# Minibinder edits against a Methanocrinis winged helix-turn-helix protein

The target was a winged helix-turn-helix domain-containing protein from Methanocrinis, possibly a single domain of it.

Target sequence: MTRRDRLQKIISILNICTRGANKTKIVYAANLNFRSVKPYLNLLENRGLITKNTNEDDTIVYQTTPKGKDLVNKLDSLHEMLEYDDL

Starting binder: DIYIEILKVLREILFGLFEEEEEEEESSSEETIMIVIKGLKKVEYLLKKQKDFSSSERKFLIKIINKLYEIVNMLMN

In silico complex, binder last:
């Protein structure tokens, strides 16, 4: 996976989890697989960018934190500033 | 074209912030942040040495550098 693809996956996951998402939704919406998604979720949780919430029925929901939303805004701005593939 | 080369370096610095190491993630996170800071300082040095940038080009590059520092500070906290 390219370094560019990795950043795009991180942005996608943070956006997907803005209103809460389970792992299955994250995998399909971010075009990942169940094996590859775990390192992303661990990275994002460890950096305080998402939280892992356990519902009453023991289902797990990932929710983007205010810090994670702030990061997405900063990355979107930088992406636009640096998005010149023909450079 | 030194302006474009600096943009490419800044883009690589951004991508490197979220680089996954082959080994455990915990040690690589701190090392990754240190590498990014060193890269930003090097770009700032090169920017100061270049006399040929327009005011708008210089301002734009500084804006990118500042946003990268903001992200670094966020990830450190």
């Amino acid at each position: 996976m390219t370094r560019r693809d990795r950043l795009q996956k991180i942005i996608s996951i943070l956006n997907i989890c803005t209103r809460g998402a389970n792992k299955t939704k994250i995998v399909y919406a971010a075009n990942l697989n169940f094996r590859s998604v775990k390192p992303y979720l661990n990275l994002l949780e460890n950096r305080g960018l998402i939280t892992k919430n356990t519902n009453e029925d023991d289902t797990i929901v990932y929710q983007t934190t205010p810090k994670g939303k702030d990061l997405v805004n900063k990355l979107d701005s930088l992406h636009e500033m640096l998005e010149y593939d023909d450079l | 074209d030194i302006y474009i080369e600096i943009l490419k370096v800044l883009r690589e610095i951004l991508f490197g912030l979220f680089e996954e190491e082959e080994e455990e993630e915990e040690s690589s996170s701190e090392e990754t942040i240190m590498i990014v800071i060193k890269g930003l300082k090097k770009v700032e040095y090169l920017l100061k040495k270049q006399k040929d940038f327009s005011s708008s080009e210089r301002k734009f590059l500084i804006k990118i550098i500042n946003k990268l520092y903001e992200i670094v500070n966020m990830l450190m906290n």

All structures and binding outcomes described here were predicted by computation, and none was measured.

## Round 1: K63F/I64Y/L68R

The starting binder served as the first template, meaning the best design so far. In its third helix, Lys63 lay against target Met81, Ile64 against Met81 and Leu82, and Leu68 against Leu78. Changing all three was predicted to be very harmful. The variant could not be placed reliably on the target. Bulky rings and a new charge may have fitted this hydrophobic patch poorly, though no single edit could be blamed.

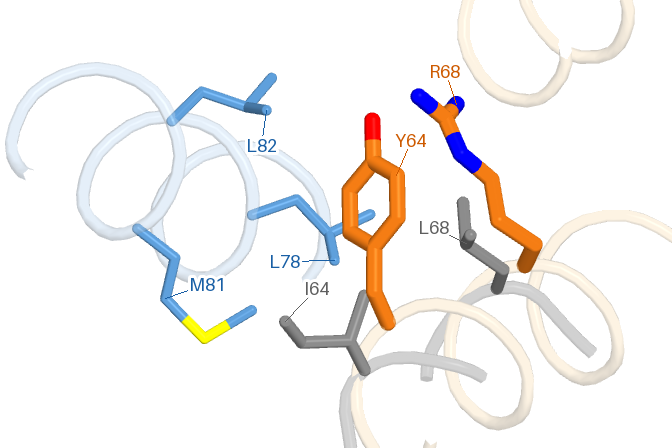
I64Y and L68R beside target Leu78, Met81 and Leu82, with old side chains in gray, new ones in orange and target residues in blue. These views use one predicted model apiece and draw its polar contacts as dashes; the text follows the consensus of the predictions, so the two can differ.

## Round 2: L7V/S29A/L75R

Binder Leu7 grazed target Leu82, binder Ser29 hydrogen-bonded to target Arg47, and binder Leu75 brushed Arg47 and Leu49. This set was predicted to be severely harmful, and its binding mode was uncertain. Losing the serine hydroxyl or placing an arginine near target Arg47 could each have contributed.

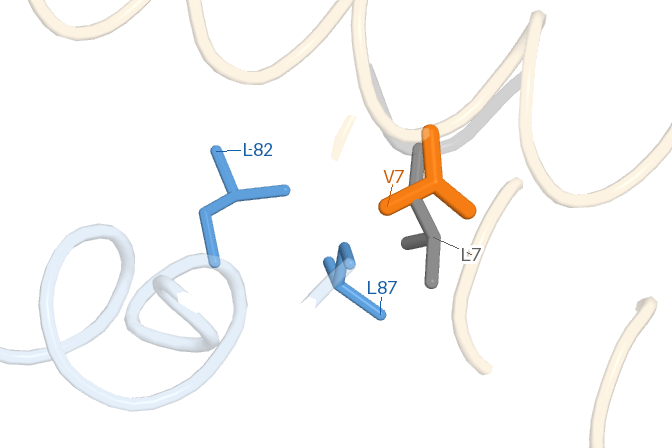
L7V near target Leu82 and Leu87, with the variant superposed on the template's pose.

## Round 3: I4L/F15L/L75V

In the binder's first helix, Ile4 just reached target Leu87, while Phe15 rested on target Arg3, Arg4 and Leu7. Binder Leu75 made only glancing contacts. Together the edits were predicted to be harmful. Binder Leu4 remained peripheral and Val75 settled against target Arg47, but Leu15 no longer reached Arg4. The loss of the broad aromatic face was a plausible cause.

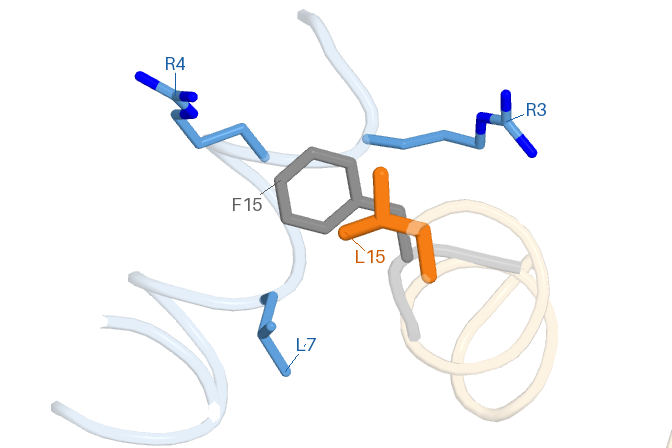
F15L with target Arg3, Arg4 and Leu7.

## Round 4: E12S

Glu12, in the binder's first helix, held target Arg3 through a salt bridge and a backbone hydrogen bond. Serine here was predicted to be harmless, with no gain to carry forward. It kept the backbone bond and replaced the salt bridge with a hydrogen bond, suggesting that a neutral polar partner was enough. Binder Glu20 also lost its salt bridge to target Arg6, at no evident net cost.

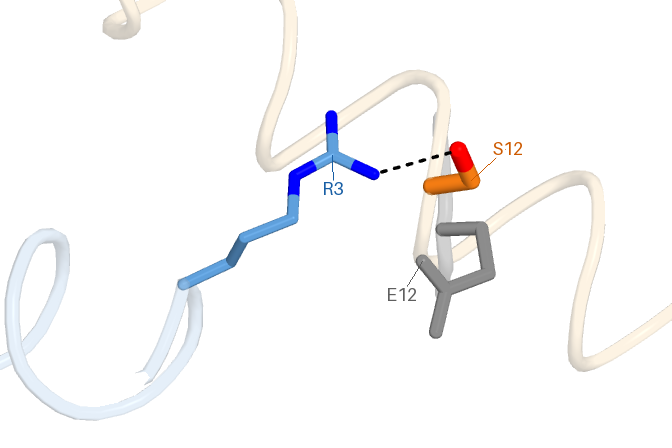
E12S next to target Arg3.

## Round 5: E70M

Glu70, in the binder's third helix, lay along target Lys74 and paired with its charge. The swap was predicted to be neutral, so the template stayed. Methionine preserved the packing without the salt bridge. Exposed ion pairs often contribute little because water competes for both partners, which may have applied here.

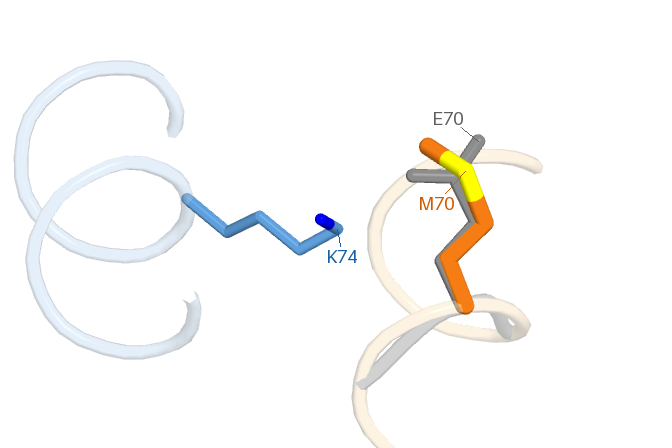
E70M alongside target Lys74.

## Round 6: F60Y

Binder Phe60, also in the third helix, sat against target Met81. Adding a hydroxyl was predicted to be harmless but no improvement, and it was not kept. Tyr60 retained the contact and hydrogen-bonded to the Met81 backbone. The new bond may only have repaid the cost of taking those polar groups out of water.

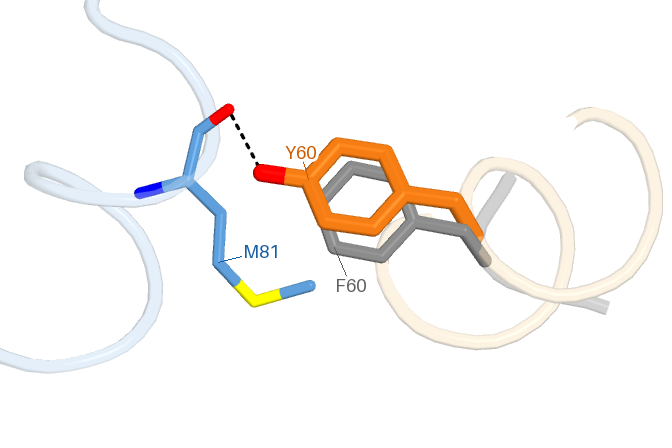
F60Y against target Met81.

## Round 7: L7K

Leu7, in the binder's first helix, had only a faint contact with target Leu82. Lysine in its place was predicted to be helpful, and this variant became the template.

Binder Lys7 formed a salt bridge with Glu83 in the target's acidic C-terminal tail. Binder Arg11 gained a hydrogen bond to the backbone of target Leu82, and binder Leu14 and Phe15 both picked up target Tyr84. The new charge probably helped hold the tail against the helix, outweighing the loss of binder Glu12's backbone bond to target Arg3.

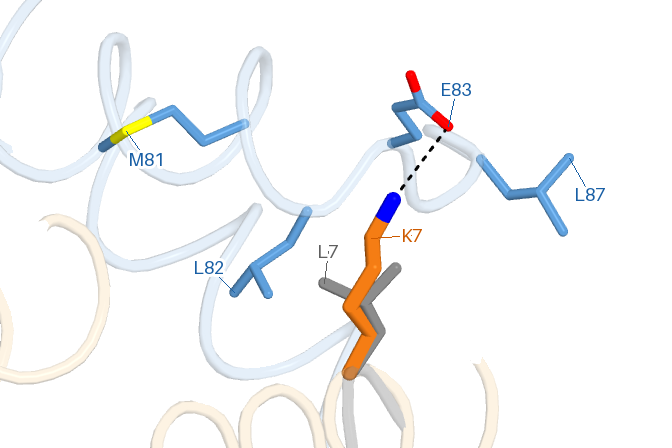
L7K with target Met81, Leu82, Glu83 and Leu87.

## Round 8: R11H/F15I/E22D

Binder Arg11 bonded to the backbone of target Leu82 and touched Leu82 and Tyr84. Binder Phe15 covered target Arg3, Arg4, Leu7 and Tyr84, while Glu22, in a binder loop, had no lasting contact. The combination was predicted to be harmful. His11 lacked the backbone bond, Ile15 reached only target Arg3 and Arg4, and binder Lys7 lost target Glu83. The smaller side chains likely supported the tail less well.

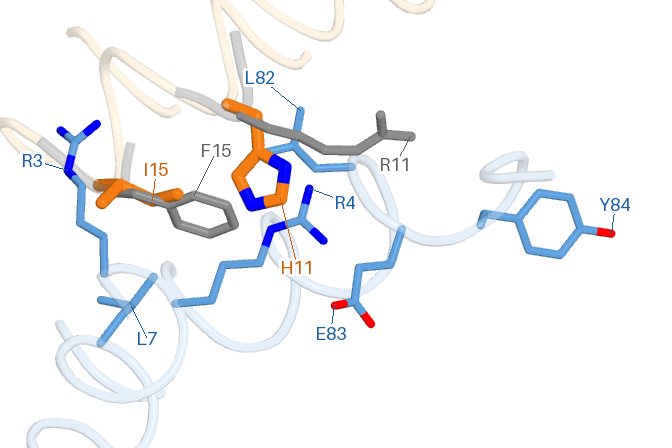
R11H and F15I among target Arg3, Arg4, Leu7, Leu82, Glu83 and Tyr84.

## Round 9: F15Y/E20R/L75M

Binder Phe15 bridged the target's N-terminal helix and Tyr84, the loop residue Glu20 paired with target Arg6, and binder Leu75 leaned on target Arg47. Replacing the three was predicted to be harmful. Tyr15 lost target Tyr84, and binder Lys7 switched from target Glu83 to Asp85. Binder Arg20 only skimmed Arg6, as expected for like charges, while Met75 kept the Arg47 contact. Either the rearranged tail or the charge reversal could have been responsible.

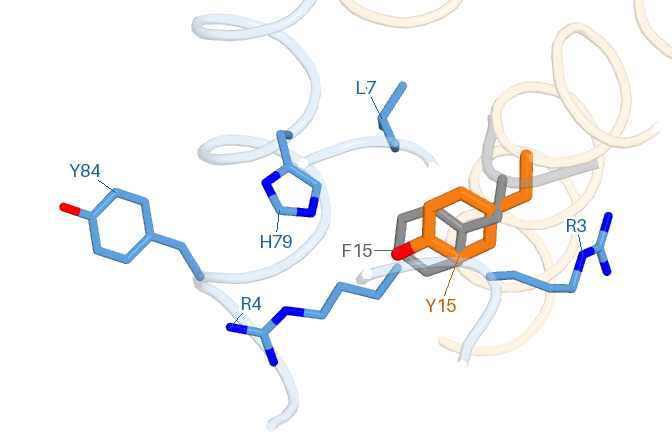
F15Y near target Arg3, Arg4, Leu7, His79 and Tyr84.

## Round 10: L14N/L17M/Y69K

In the binder's first helix, Leu14 nestled against target Leu7, Leu78 and Tyr84, and Leu17 grazed target Arg47. Binder Tyr69 had no persistent target contact. These edits were predicted to be highly harmful. The binder moved, with Asn14 bonding to the target backbone at Arg4, Arg6 and Leu7, and Met17 meeting target Ile10 and Leu43. Binder Lys7 and Arg11 lost their bonds to the tail. A polar amide in a hydrophobic site may have driven the shift.

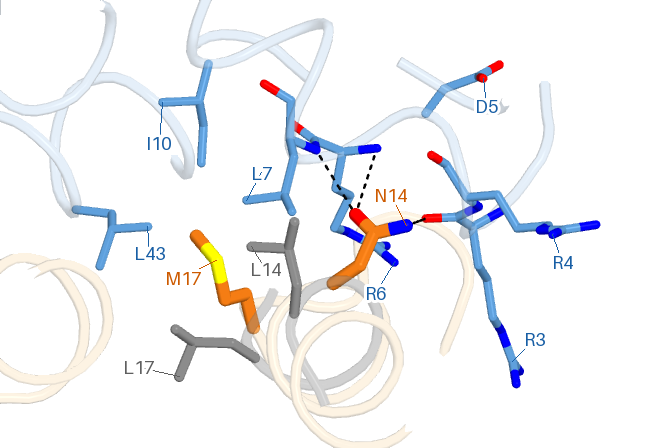
L14N and L17M near target Arg4, Arg6, Leu7, Ile10 and Leu43, with the template superposed on the variant's pose.

## Round 11: E19D/E26N/E30N

Glu19, in a binder loop, rested against target Arg3. Neither Glu26 in that loop nor Glu30 in the second helix contacted the target consistently. The three edits were predicted to be helpful, and all passed into the new template.

Binder Asp19 formed a salt bridge with target Arg3 and Asn30 hydrogen-bonded to target Arg47, while Asn26 stayed free. Among other gains, binder Phe18 reached target Leu43 and binder Leu75 made a backbone hydrogen bond with Arg47. Shorter side chains may have placed the polar groups better, and thinning a crowded run of acidic residues may also have helped. The individual contributions were not separated.

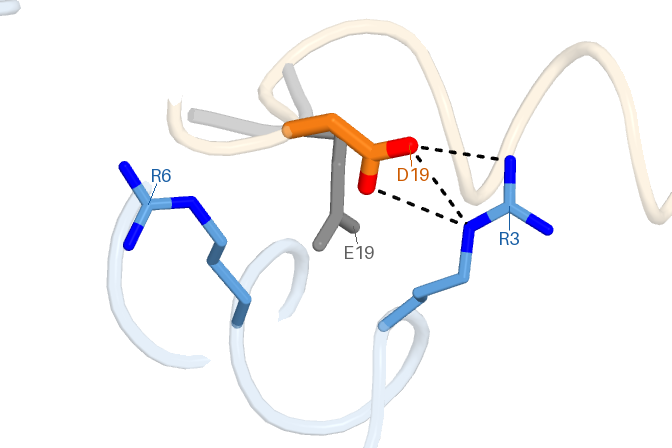
E19D with target Arg3 and Arg6.

## Round 12: F15Y

Binder Phe15 still touched target Arg3, Arg4, Leu7 and Tyr84. On its own, tyrosine was predicted to be harmful. As in round 9, the ring kept its N-terminal partners but lost Tyr84, as did binder Leu14, and the bridge from binder Lys7 to target Glu83 broke. The hydroxyl apparently interfered with the seating of the tail.

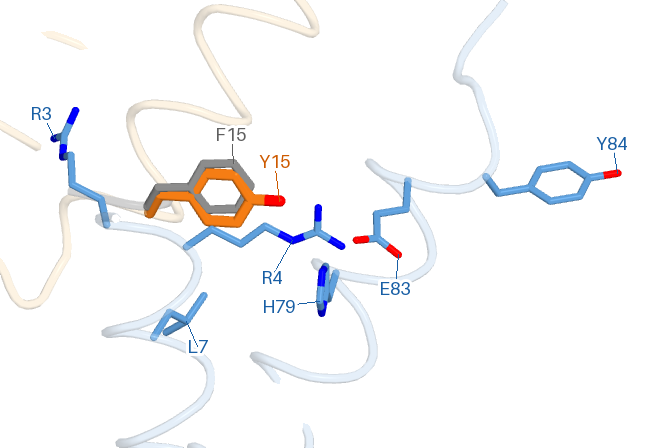
F15Y among target Arg3, Arg4, Leu7, His79, Glu83 and Tyr84.

## Round 13: I33W

Ile33, in the binder's second helix, made slight contact with target Arg47. Tryptophan was predicted to be very harmful. It too only brushed Arg47, yet binder Lys7, Leu14 and Phe15 lost their contacts with the target's tail. The local contacts did not explain this, although the large ring might have disturbed the binder's own helix packing.

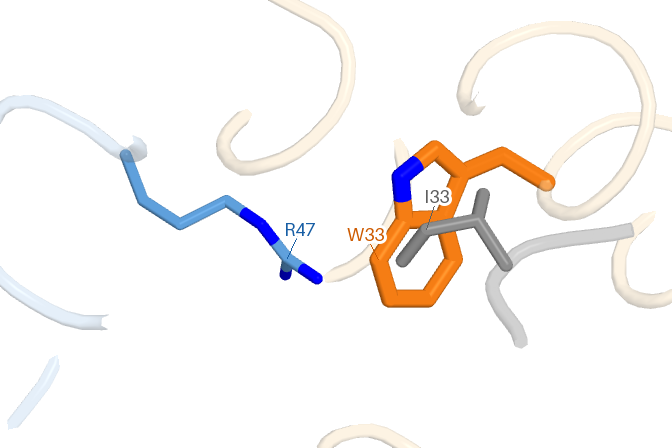
I33W beside target Arg47.

## Round 14: F18Y

Phe18, in the loop after the binder's first helix, fitted against target Leu7, Ile10 and Leu43 and made a backbone hydrogen bond with Arg6. The added hydroxyl was predicted to be severely harmful. Tyr18 kept Leu7 and Ile10 but traded Leu43 for Arg47 and lost the Arg6 bond. Contacts with target Glu83 and Tyr84 disappeared too. This hydrophobic pocket probably could not accommodate a polar tip without displacing the ring.

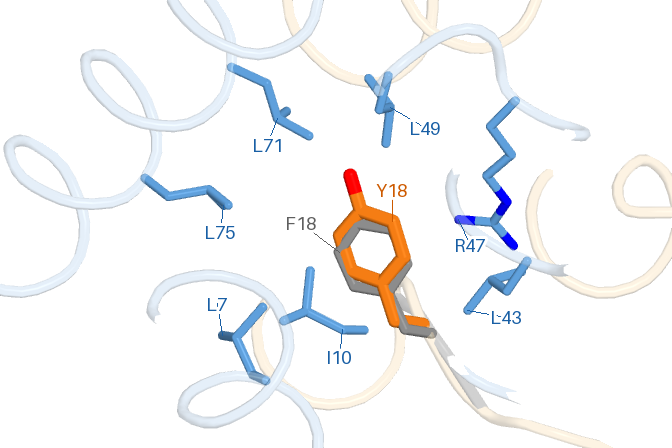
F18Y among target Leu7, Ile10, Leu43, Arg47, Leu49, Leu71 and Leu75.

## Round 15: N30D/K67I/E70L

Binder Asn30 hydrogen-bonded to target Arg47. Binder Lys67 stretched across target Lys74, Ser77, Leu78 and Met81, and binder Glu70 paired with Lys74. The set was predicted to be harmless, without improving on the template, which was retained. Asp30 did not hold Arg47, and binder Phe18 lost its backbone bond to target Arg6. Ile67 kept all the lysine's partners but Ser77, and Leu70 still touched Lys74. Packing seemed to matter more than charge on this face, though gains and losses might have cancelled.

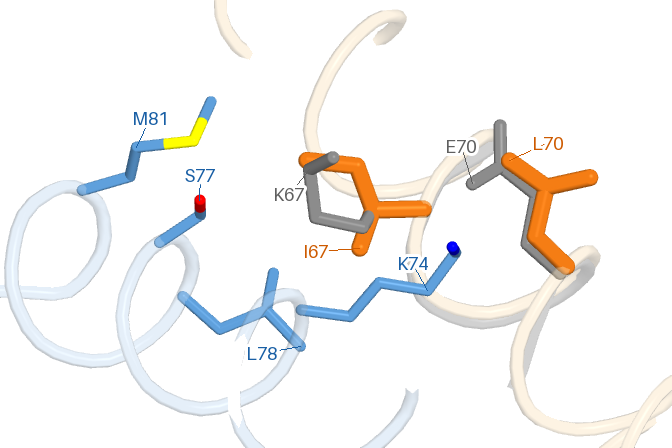
K67I and E70L facing target Lys74, Ser77, Leu78 and Met81.

## Round 16: L14N

Binder Leu14 lay among target Leu7, Leu78 and Tyr84. Asparagine alone was predicted to be harmful. The binder shifted again, Asn14 bonded to the backbone of target Arg6 and Leu7, and binder Lys7 and Arg11 let go of the tail. The new hydrogen bonds apparently could not replace the hydrophobic packing. The penalty was milder than in round 10, suggesting that the other edits there added to it, although the templates differed.

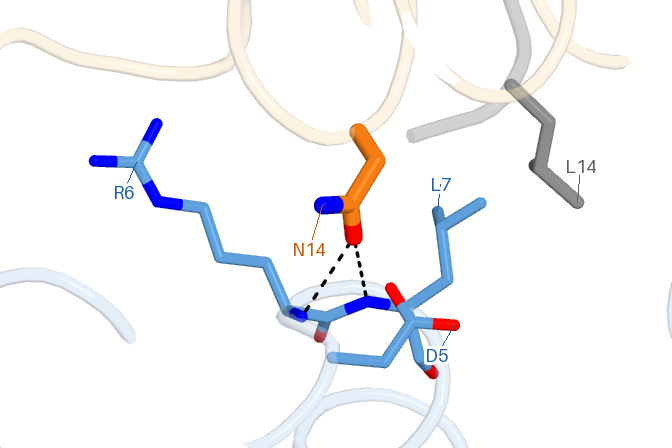
L14N near target Asp5, Arg6 and Leu7, with the template superposed on the variant's pose.

## Round 17: L10K

Leu10, in the binder's first helix, lightly touched target Leu82. A lysine here was predicted to be very harmful. Lys10 met target Leu78 and Leu87 and formed a salt bridge with Asp85, but binder Lys7 lost target Glu83 and binder Arg11 lost target Leu82. The extra charge may have drawn the tail into a poorer arrangement, or removing leucine may have weakened the binder's core.

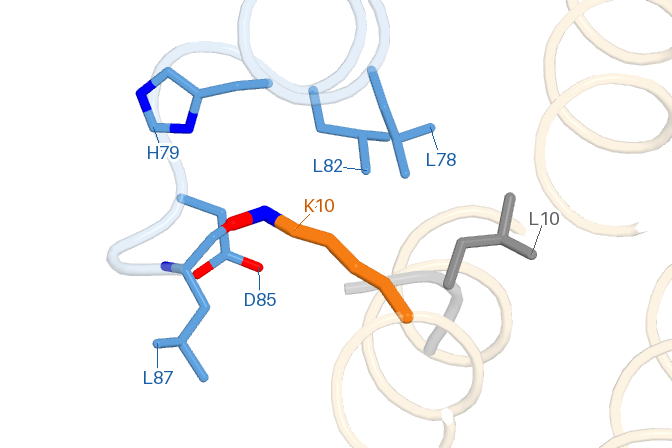
L10K near target Leu78, His79, Leu82, Asp85 and Leu87, with the template superposed on the variant's pose.

## Final design

The best design was the round 11 template, carrying L7K/E19D/E26N/E30N. Its predicted binding was far better than that of the starting binder, and its interface was modelled with confidence.

Final binder: DIYIEIKKVLREILFGLFDEEEEEENSSSNETIMIVIKGLKKVEYLLKKQKDFSSSERKFLIKIINKLYEIVNMLMN

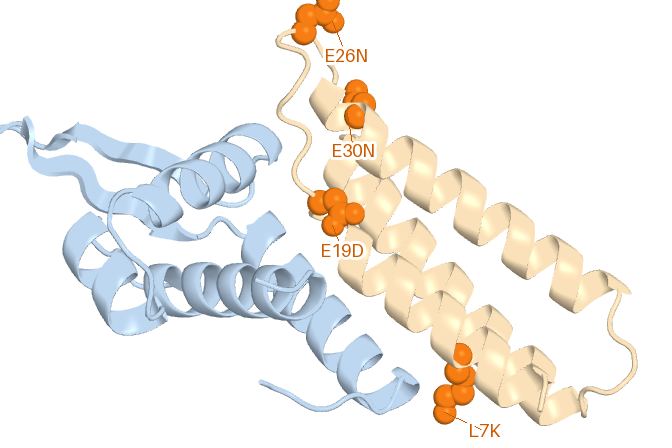
The final complex, with the target in pale blue, the binder in pale orange and side chains that differ from the start as orange spheres.

## What the predictions favor against this target

The predictions favored a hydrophobic center of binder Leu14, Phe15 and Phe18, covering target Leu7, Ile10, Leu43, Leu78 and Tyr84. Asparagine at 14 and tyrosine at 15 or 18 each hurt alone, and smaller residues at 15 appeared only in harmful combinations. The binder's third helix added Phe60, Ile64, Leu68, Ile71 and Met74 along the target helix from Leu71 to Leu82. Bulky or charged replacements at binder positions 63, 64 and 68 were disfavored as a group.

At the rim, the models preferred binder Lys7 paired with target Glu83, supported by binder Arg11 on the target Leu82 backbone. Every harmful variant after round 7 lost that salt bridge. The best design also set acidic Glu12, Asp19 and Glu20 against target Arg3 and Arg6, and polar Ser29 and Asn30 against target Arg47. Binder positions 12, 60, 67 and 70 tolerated substitution.

The predictions argued against lysine at binder position 10 and tryptophan at 33, although the original residues scarcely reached the target. New hydrogen bonds or salt bridges were no sure gain, and fared poorly when they came at the expense of the hydrophobic center or the hold on the target's tail.